# Tuning a Minibinder Against Mitochondrial Thioredoxin-Dependent Peroxide Reductase

The surface covered by this binder consisted mostly of loops beside a short helical stretch, with exposed phenylalanines and leucines set among aspartates and other polar groups. It belonged to isoform 2 of mitochondrial thioredoxin-dependent peroxide reductase. All structures and binding effects described here were computed, and none was measured.

Target sequence: MAAAVGRLLRASVARHVSAIPWGISATAALRPAACGRTSLTNLLCSGSSQAPYFKGTAVVNGEFKDLSLDDFKGKYLVLFFYPLDFTFVCPTEIVAFSDKANEFHDVNCEVVAVSVDSHFSHLAWINTPRKNGGLGHMNIALLSDLTKQISRDYGVLLEGSGLALRGLFIIDPNGVIKHLSVNDLPVGRSVEETLRLVKAFQYVETHGEVCPANWTPDSPTIKPSPAASKEYFQKVNQ

Starting binder: GTEARIRFLRWILPVAPAAADLNFKRMTIYLREKAAAAGSEEAYARAEAQVEGYREMFKGRKQNVKEWVDEEIRKEEEKAQ

Modelled complex:
């Protein structure tokens, strides 16, 4: 307990110190306690919803590669957490996202799966065929959160068990979280809904129009003023 | 080459079971904590049934990985003949 807390405090100080010349900033501000009760609470309270920075070793196309949030600047990012390697529900989601990787790529969006397993476990799982209990070949990156710091910072870590809830975060090209969801372990997430949301946020950004409930790419949108919106409501209520 | 492939396959052999064993422990803690939060005798019984299900699942996955690795090494060793 005490050693783990001390390690977290030292890591936070080290990150702060590495950004500031040594021996100068005795006055560096500590994070405000008001939004520090959970990482998820901090994300909601920030007003900008900036994604917490992450860095770790991933398996990308069968090889180890260091990834960080900065590698996705200028792209949308779907960062989704799954609890554990070598389970039942996790592979159905991961495979489904991997099968759709090209559709995400076509809209300038990358997909990264995260678990608290080591990158060695990820590599072994990917290299084991599905029929033999493995995950099989992947078209998306699997990022290791071995220290659990990423899961903690994103507010999805269950501290007692040391596993992550099924959190999913859609992060825009500027590092702003546009969508987040958290499922308990028994229920996987929808790849199609995730892709729909990415497209909807991109559409709003490009066209300045709003996407109504259950919007799909071929659906009408609403101009955001009282006068201009009448066109939409007249059209859909005919 | 063949020798590198066999070294990689032999590397998988301890990695996958170690991951499975750790993850069974994590899943067990999760299931028991959920049962404790619910607090009913029925919740505890369901959790223990789930623990046994995951025990069998992870045991099966470890065996399947071992069998696959052993066969792949045998195939690579035949190529080296």
């Amino acid at each position: 307990m005490a050693a783990a807390v001390g390690r977290l405090l030292r890591a936070s100080v080290a990150r702060h110190v590495s950004a500031i010349p040594w021996g100068i900033s005795a006055t560096a501000a500590l994070r405000p306690a008001a939004c520090g009760r959970t990482s998820l609470t901090n994300l909601l309270c920030s007003g900008s919803s900036q994604a917490p920075y992450f860095k770790g070793t991933a398996v990308v196309n069968g090889e180890f590669k260091d990834l960080s949030l900065d590698d996705f600047k200028g792209k949308y990012l779907v960062l989704f957490f799954y609890p554990l390697d070598f389970t039942f529900v996790c592979p159905t989601e991961i495979v489904a996202f991997s099968d759709k990787a090209n559709e995400f790529h076509d809209v300038n969006c990358e997909v990264v799966a995260v678990s608290v397993d080591s990158h060695f476990s990820h590599l072994a799982w990917i290299n084991t065929p599905r029929k033999n209990g493995g995950l099989g070949h992947m078209n998306i990156a699997l990022l290791s959160d071995l220290t659990k710091q990423i899961s903690r910072d994103y507010g999805v870590l269950l501290e007692g068990s040391g596993l992550a809830l099924r959190g999913l975060f859609i992060i825009d090209p500027n590092g702003v979280i546009k969508h987040l969801s958290v499922n308990d372990l028994p229920v996987g997430r929808s790849v199609e809904e995730t892709l729909r949301l990415v497209k909807a946020f991109q559409y709003v950004e490009t066209h300045g129009e709003v996407c109504p409930a259950n919007w799909t790419p071929d659906s009408p949108t609403i101009k955001p003023s009282p006068a201009a919106s009448k066109e939409y409501f007249q059209k859909v209520n005919q | 080459g063949t020798e590198a492939r066999i070294r990689f396959l032999r590397w998988i052999l301890p990695v996958a079971p170690a991951a499975a064993d750790l993850n069974f422990k994590r899943m067990t803690i999760y299931l028991r904590e959920k049962a404790a939060a619910a607090g009913s005798e029925e919740a505890y019984a369901r959790a223990e049934a789930q623990v046994e299900g995951y025990r069998e699942m992870f045991k099966g996955r470890k065996q399947n990985v071992k069998e696959w690795v052993d066969e792949e090494i045998r195939k690579e060793e035949e190529k080296a003949q």

The binder had 81 residues, so any residue below with a higher number belongs to the target. Each mutant was built on the baseline, the best design up to that point, and compared with it.

## F8M, I12L, M27F and K34R

In the binder's first helix, F8 touched target L123 and N127, I12 touched A124, M27 lay against L84 and L185, and K34 formed a salt bridge with D184. Changing all four was predicted to destabilize the complex. The replacements kept the same partners, except that M8 no longer reached L123. That loss may have contributed, but no single change could be blamed.

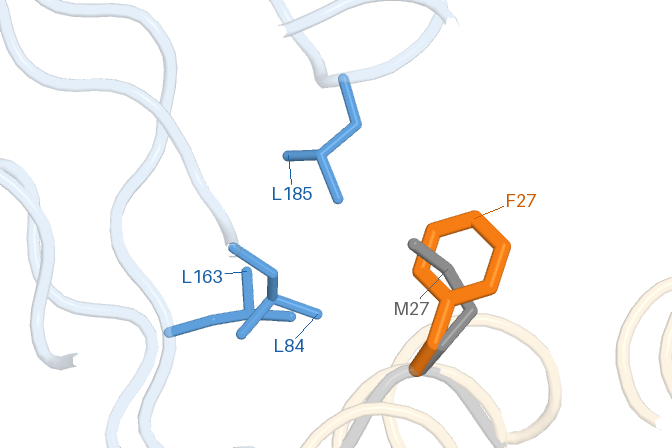
M27F beside target L84, L163 and L185, with the old side chain in gray, the new one in orange and target residues in blue. Throughout, dashed lines are the polar contacts of just the one model drawn; the description keeps to bonds found in a majority of the models.

## V65T

V65, in the binder's second helix, only grazed target T128 and N132. Threonine left the ranking about where it was, and the baseline stayed. Similar in shape to valine, it made equally faint contact, so its hydroxyl probably found nothing useful to do.

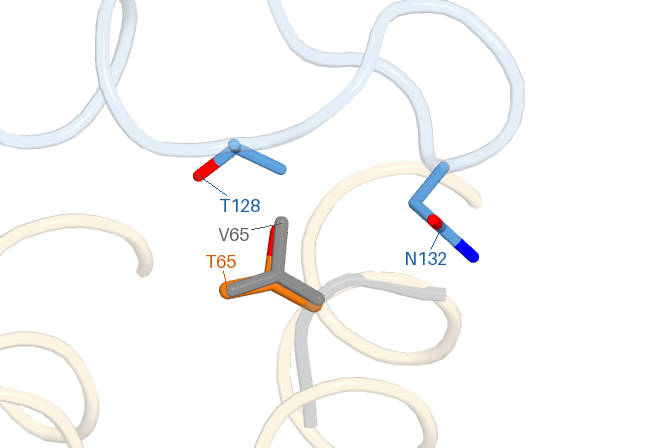
V65T near target T128 and N132.

## N23Q, I29N, E33R and F58R

Binder N23 rested on target L84 and hydrogen-bonded to D117 and the D85 backbone. I29 touched S161, E33 brushed G160 and S161, and F58 met F86 and T87. The combined mutant ranked far lower. It could not be placed reliably on the target, leaving no contacts to interpret.

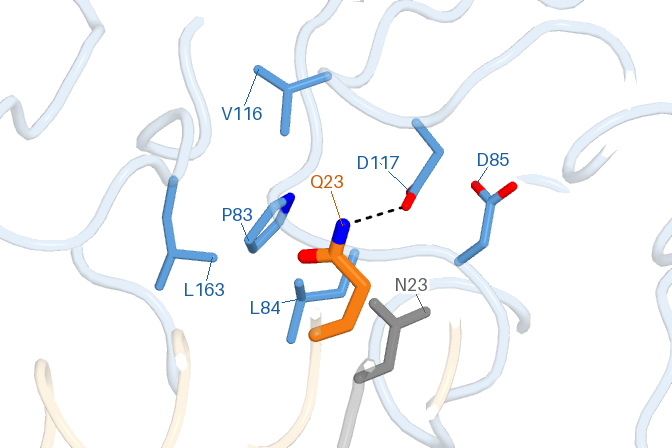
N23Q with target residues including L84, D85 and D117.

## A19G

The methyl group of binder A19 sat against target F86. Removing it was predicted to destabilize the complex. Glycine made no lasting contact, and binder R26 shifted from target L84 to L163. Lost packing and glycine's tendency to loosen helices were both plausible causes.

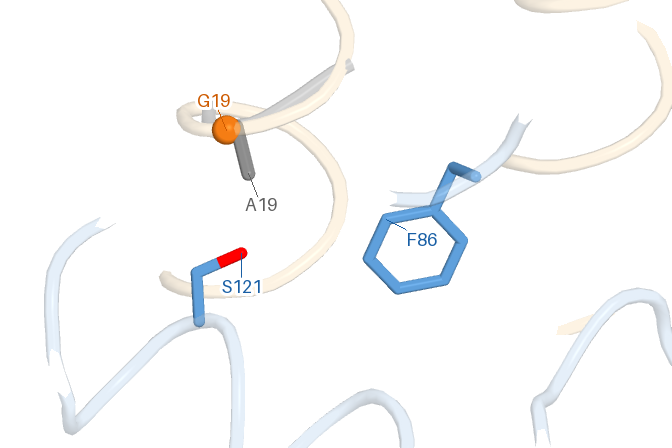
A19G beside target F86 and S121.

## E33K

Binder E33 lay just within reach of target G160 and S161. Reversing its charge made little difference to the ranking, and the change was not kept. Lysine settled against G160, a contact that apparently added little.

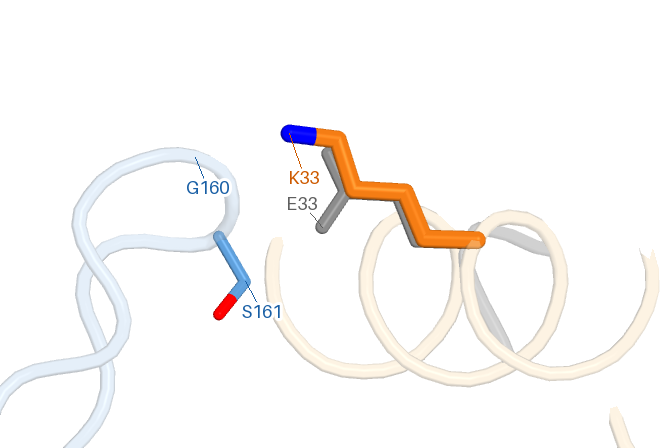
E33K near target G160 and S161.

## V15R

Binder V15 faced the target's helical stretch, touching F120 and A124. With arginine there, the design ranked far lower. R15 held no consistent contact, probably because a long, charged side chain suited this nonpolar patch poorly.

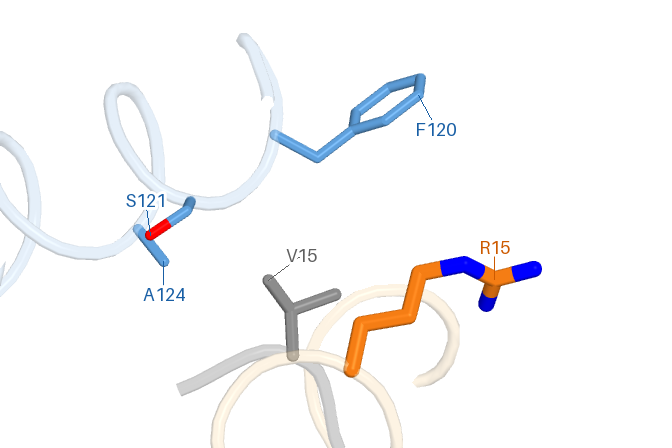
V15R facing target F120, S121 and A124.

## A20M

A20, in the binder's first helix, had no regular partner on the target. Methionine was predicted to stabilize the complex, and this mutant became the baseline. M20 reached target F86, although binder F58 lost contact with T87. The longer nonpolar side chain likely helped by covering more of a ring already flanked by binder A16, A19 and F58.

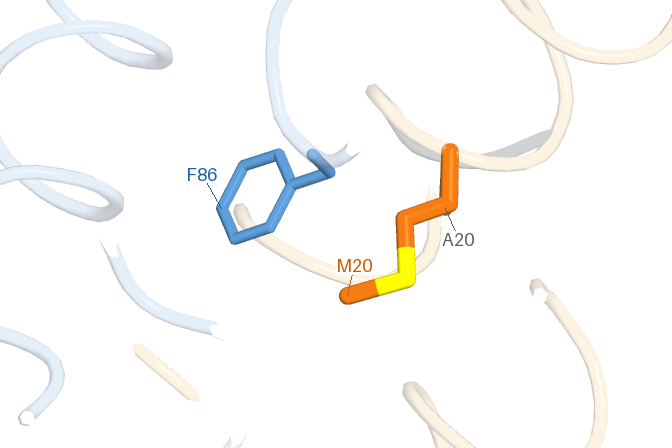
A20M beside target F86.

## K25R, M57Y, R61I and N64S

Binder K25 made no sustained target contact. In the second helix, M57 touched target T87 and F88, and N64 touched N132. R61 now lay against F86 and G133 and hydrogen-bonded to the backbone of F86 and T87. Together the changes ranked higher, and all four were carried forward.

R25 still had no partner, Y57 covered T87 and F88, I61 retained only G133, and S64 gained a hydrogen bond to N132. Aromatic packing or the new bond may have outweighed the loss of arginine's bonds, but the contributions were not separated.

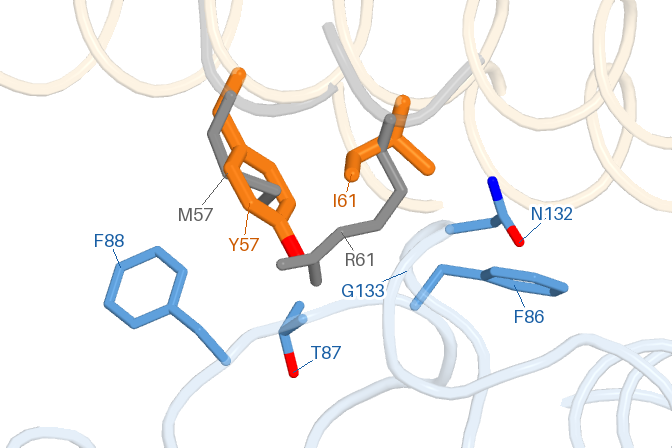
R61I and M57Y among target F86, T87, F88, N132 and G133.

## A19P, R26N, Y30F and Y54I

Binder A19 touched target F86, R26 lay on L84 near the like-charged K148, and Y54 touched F88. Y30 covered L158 and L185 while hydrogen-bonding to D184. This set was predicted to destabilize the complex severely, and no dependable binding arrangement emerged. Proline may have distorted the first helix, and phenylalanine lacked the hydroxyl needed to bond to D184, but neither effect was isolated.

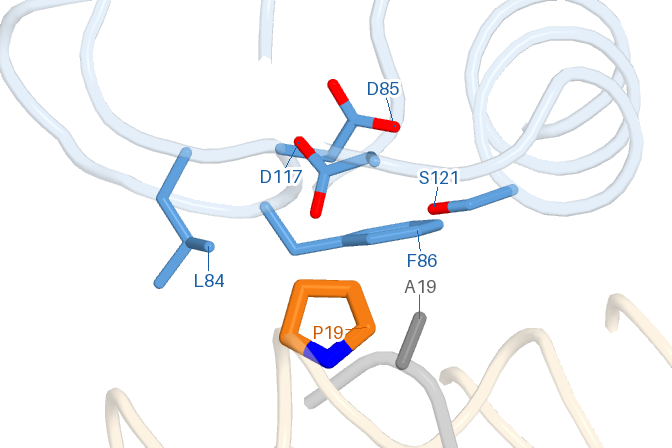
A19P with target residues including F86, D117 and S121.

## E33I

In this baseline, binder E33 rested against target G160. The isoleucine mutant ranked about level and was set aside. It touched the same glycine. With acidic, basic and nonpolar residues faring alike, this position seemed largely indifferent to chemistry.

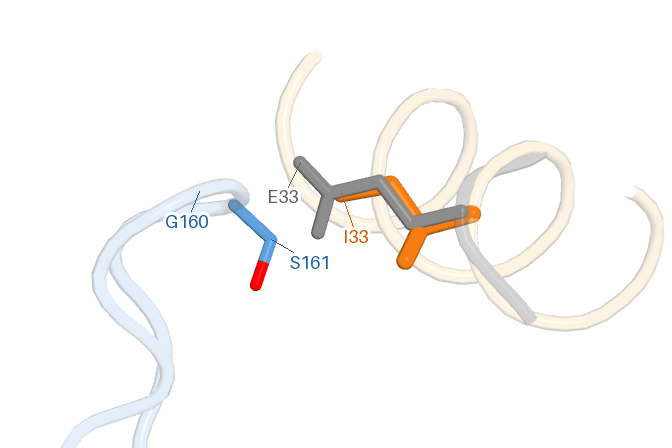
E33I near target G160 and S161.

## M20A, I29V, Y57M and S64N

Binder M20 touched target F86, I29 touched S161, Y57 covered T87 and F88, and S64 hydrogen-bonded to N132. Shortening I29 while returning the other three to their starting residues lowered the ranking.

A20 no longer reached F86, and N64 touched N132 without the bond, while V29 and M57 kept their partners. Binder Y54 also lost F88, and I61 moved from G133 to F88. Undoing earlier gains probably accounted for the decline, although only position 20 had been tested alone.

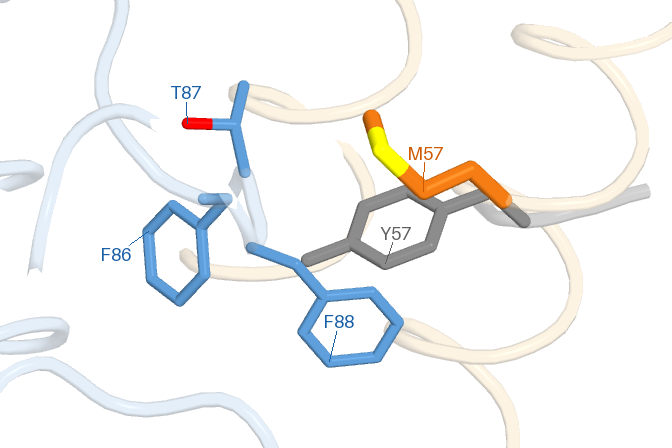
Y57M beside target F86, T87 and F88.

## N23Q

Binder N23 linked target D117 and the D85 backbone through hydrogen bonds while touching L84. Lengthening it by one methylene group, this time with no other change, was predicted to destabilize the complex greatly. Glutamine kept L84 and the D117 bond but lost the backbone bond, and binder R26 picked up L163. Hydrogen bonds depend on distance and angle, so asparagine's shorter reach probably let it satisfy both partners at once.

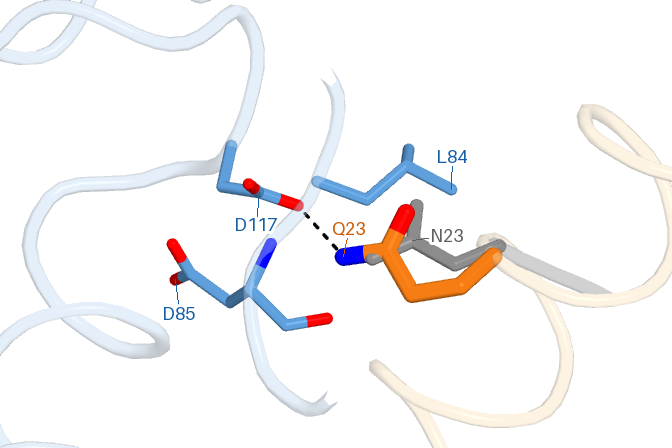
N23Q beside target L84, D85 and D117, with the old binder overlaid on the new pose.

## Y30V

Binder Y30 combined packing against target L158 and L185 with a hydrogen bond to D184. Valine ranked lower. It touched S161, L163 and L185 but missed L158 and D184, and binder M27 lost L185. A short, branched side chain apparently could not replace a broad ring with a polar tip.

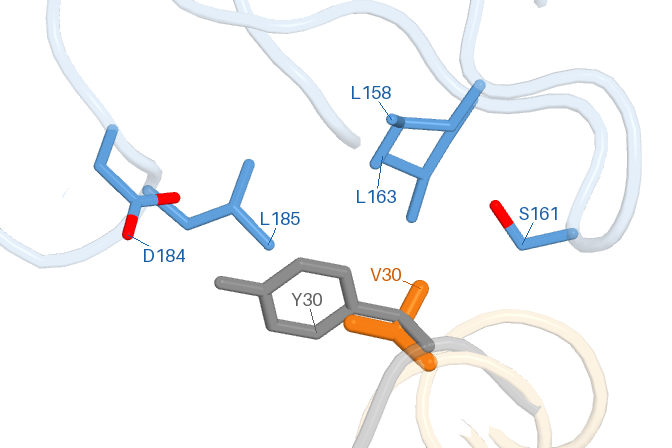
Y30V among target L158, S161, L163, D184 and L185.

## F8Q, I29V, A38E and Y57H

Binder F8 contacted target L123 and N127, I29 met S161, and Y57 lay over T87 and F88, while A38 had no consistent partner. The four changes were predicted to leave stability roughly unaltered, so the baseline stood.

Q8 only skimmed N127, V29 kept S161, and E38 remained unengaged. H57 preserved tyrosine's contacts and added a hydrogen bond to the F86 backbone. Either these positions were tolerant, or gains and losses cancelled.

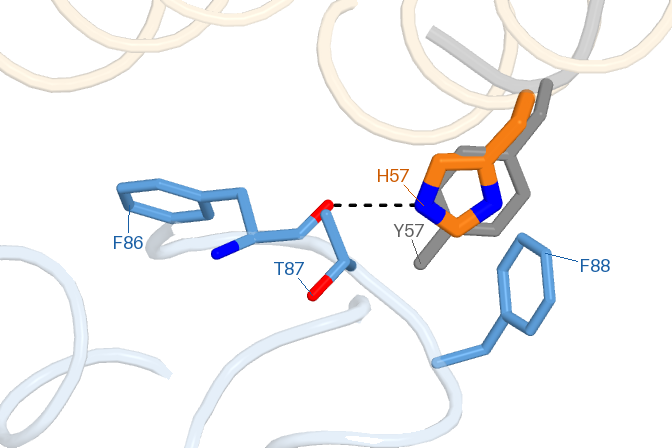
Y57H beside target F86, T87 and F88.

## Y54W

Binder Y54 leaned on target F88. Tryptophan ranked much the same and was not adopted. The larger ring reached T87 as well as F88, but binder I61 lost G133, possibly offsetting any benefit.

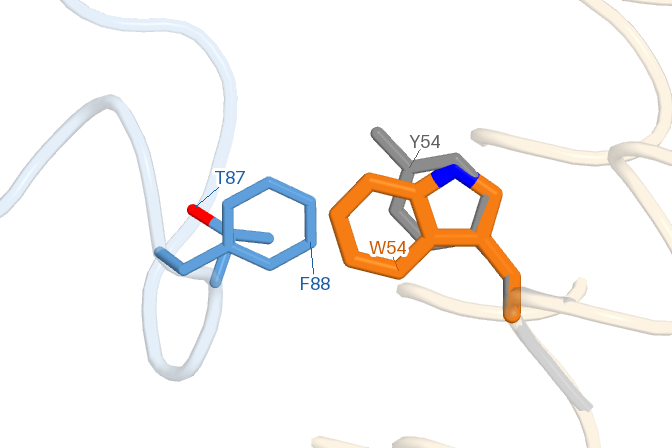
Y54W beside target T87 and F88.

## A19Q

Target F86 was the only partner of binder A19. Placing glutamine there was predicted to destabilize the complex. Q19 touched F86, D117 and S121 and hydrogen-bonded to D117, so the contacts alone did not explain the result. Together with the glycine mutant, it suggested a space best filled by a methyl group.

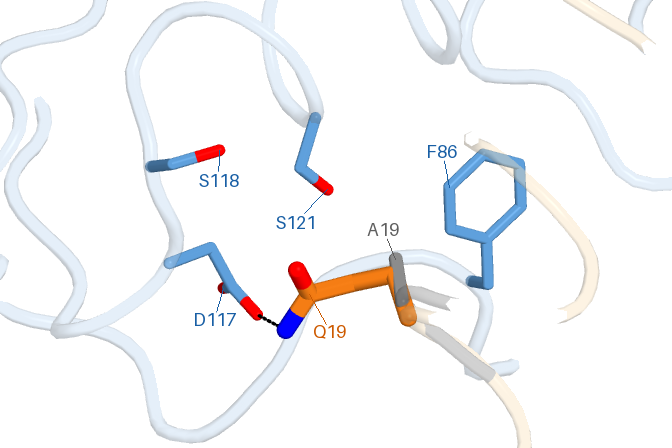
A19Q among target F86, D117, S118 and S121.

## F8Q, R26H, Y30R and F58N

Binder F8 touched target L123 and N127, R26 sat on L84 near K148, and F58 touched F86. Y30 engaged L158, L185 and D184. The mutant ranked far below the baseline.

Q8 retained only N127, which binder I12 now also touched. H26 met L84 and G162 and hydrogen-bonded to the S161 backbone. R30 kept L158 and formed a salt bridge with D184 but lost L185, and N58 scarcely reached F86. The new polar interactions probably could not compensate for removing three aromatic side chains from nonpolar surfaces.

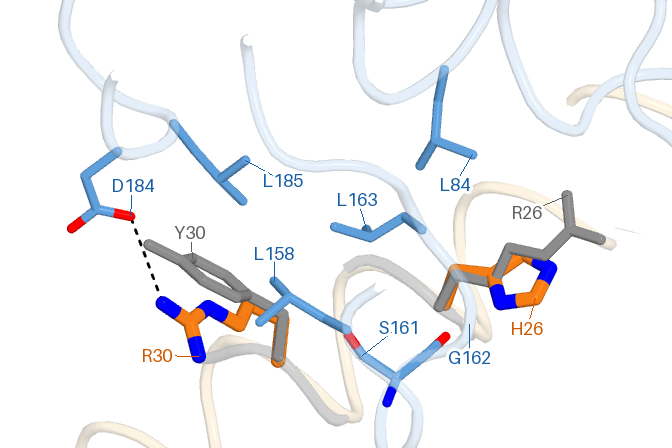
R26H and Y30R with target residues including L84, L158, S161, D184 and L185.

## The resulting design

The best design carried A20M, K25R, M57Y, R61I and N64S. It ranked far higher than the starting binder, and its interface was predicted with confidence.

Final binder: GTEARIRFLRWILPVAPAAMDLNFRRMTIYLREKAAAAGSEEAYARAEAQVEGYREYFKGIKQSVKEWVDEEIRKEEEKAQ

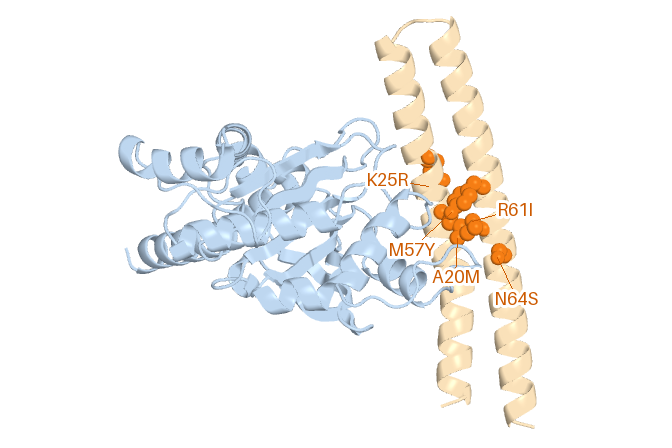
The whole final complex, with the target in pale blue, the binder in pale orange and side chains that differ from the start as orange spheres.

## What this target wants from a binder

The predictions favored nonpolar cover around target F86, with alanine at binder position 19 and methionine at 20, alongside A16 and F58. They also favored a compact hydrophobic residue at 15 against target F120, asparagine at 23 to bond with D117 and the D85 backbone, and tyrosine at 30 to span L158, L185 and D184.

In the binder's second helix, Y57, I61 and S64 were favored as a group, introduced together with R25. Positions 33, 54 and 65 accepted the substitutions tried without a clear predicted gain.

The predictions argued against arginine at 15, glycine or glutamine at 19, a longer amide at 23, valine at 30, and making several interface aromatics polar at once. Extra contacts did not reliably improve predicted binding, and side chains seemed to fare best when their size and polarity matched the patch they faced.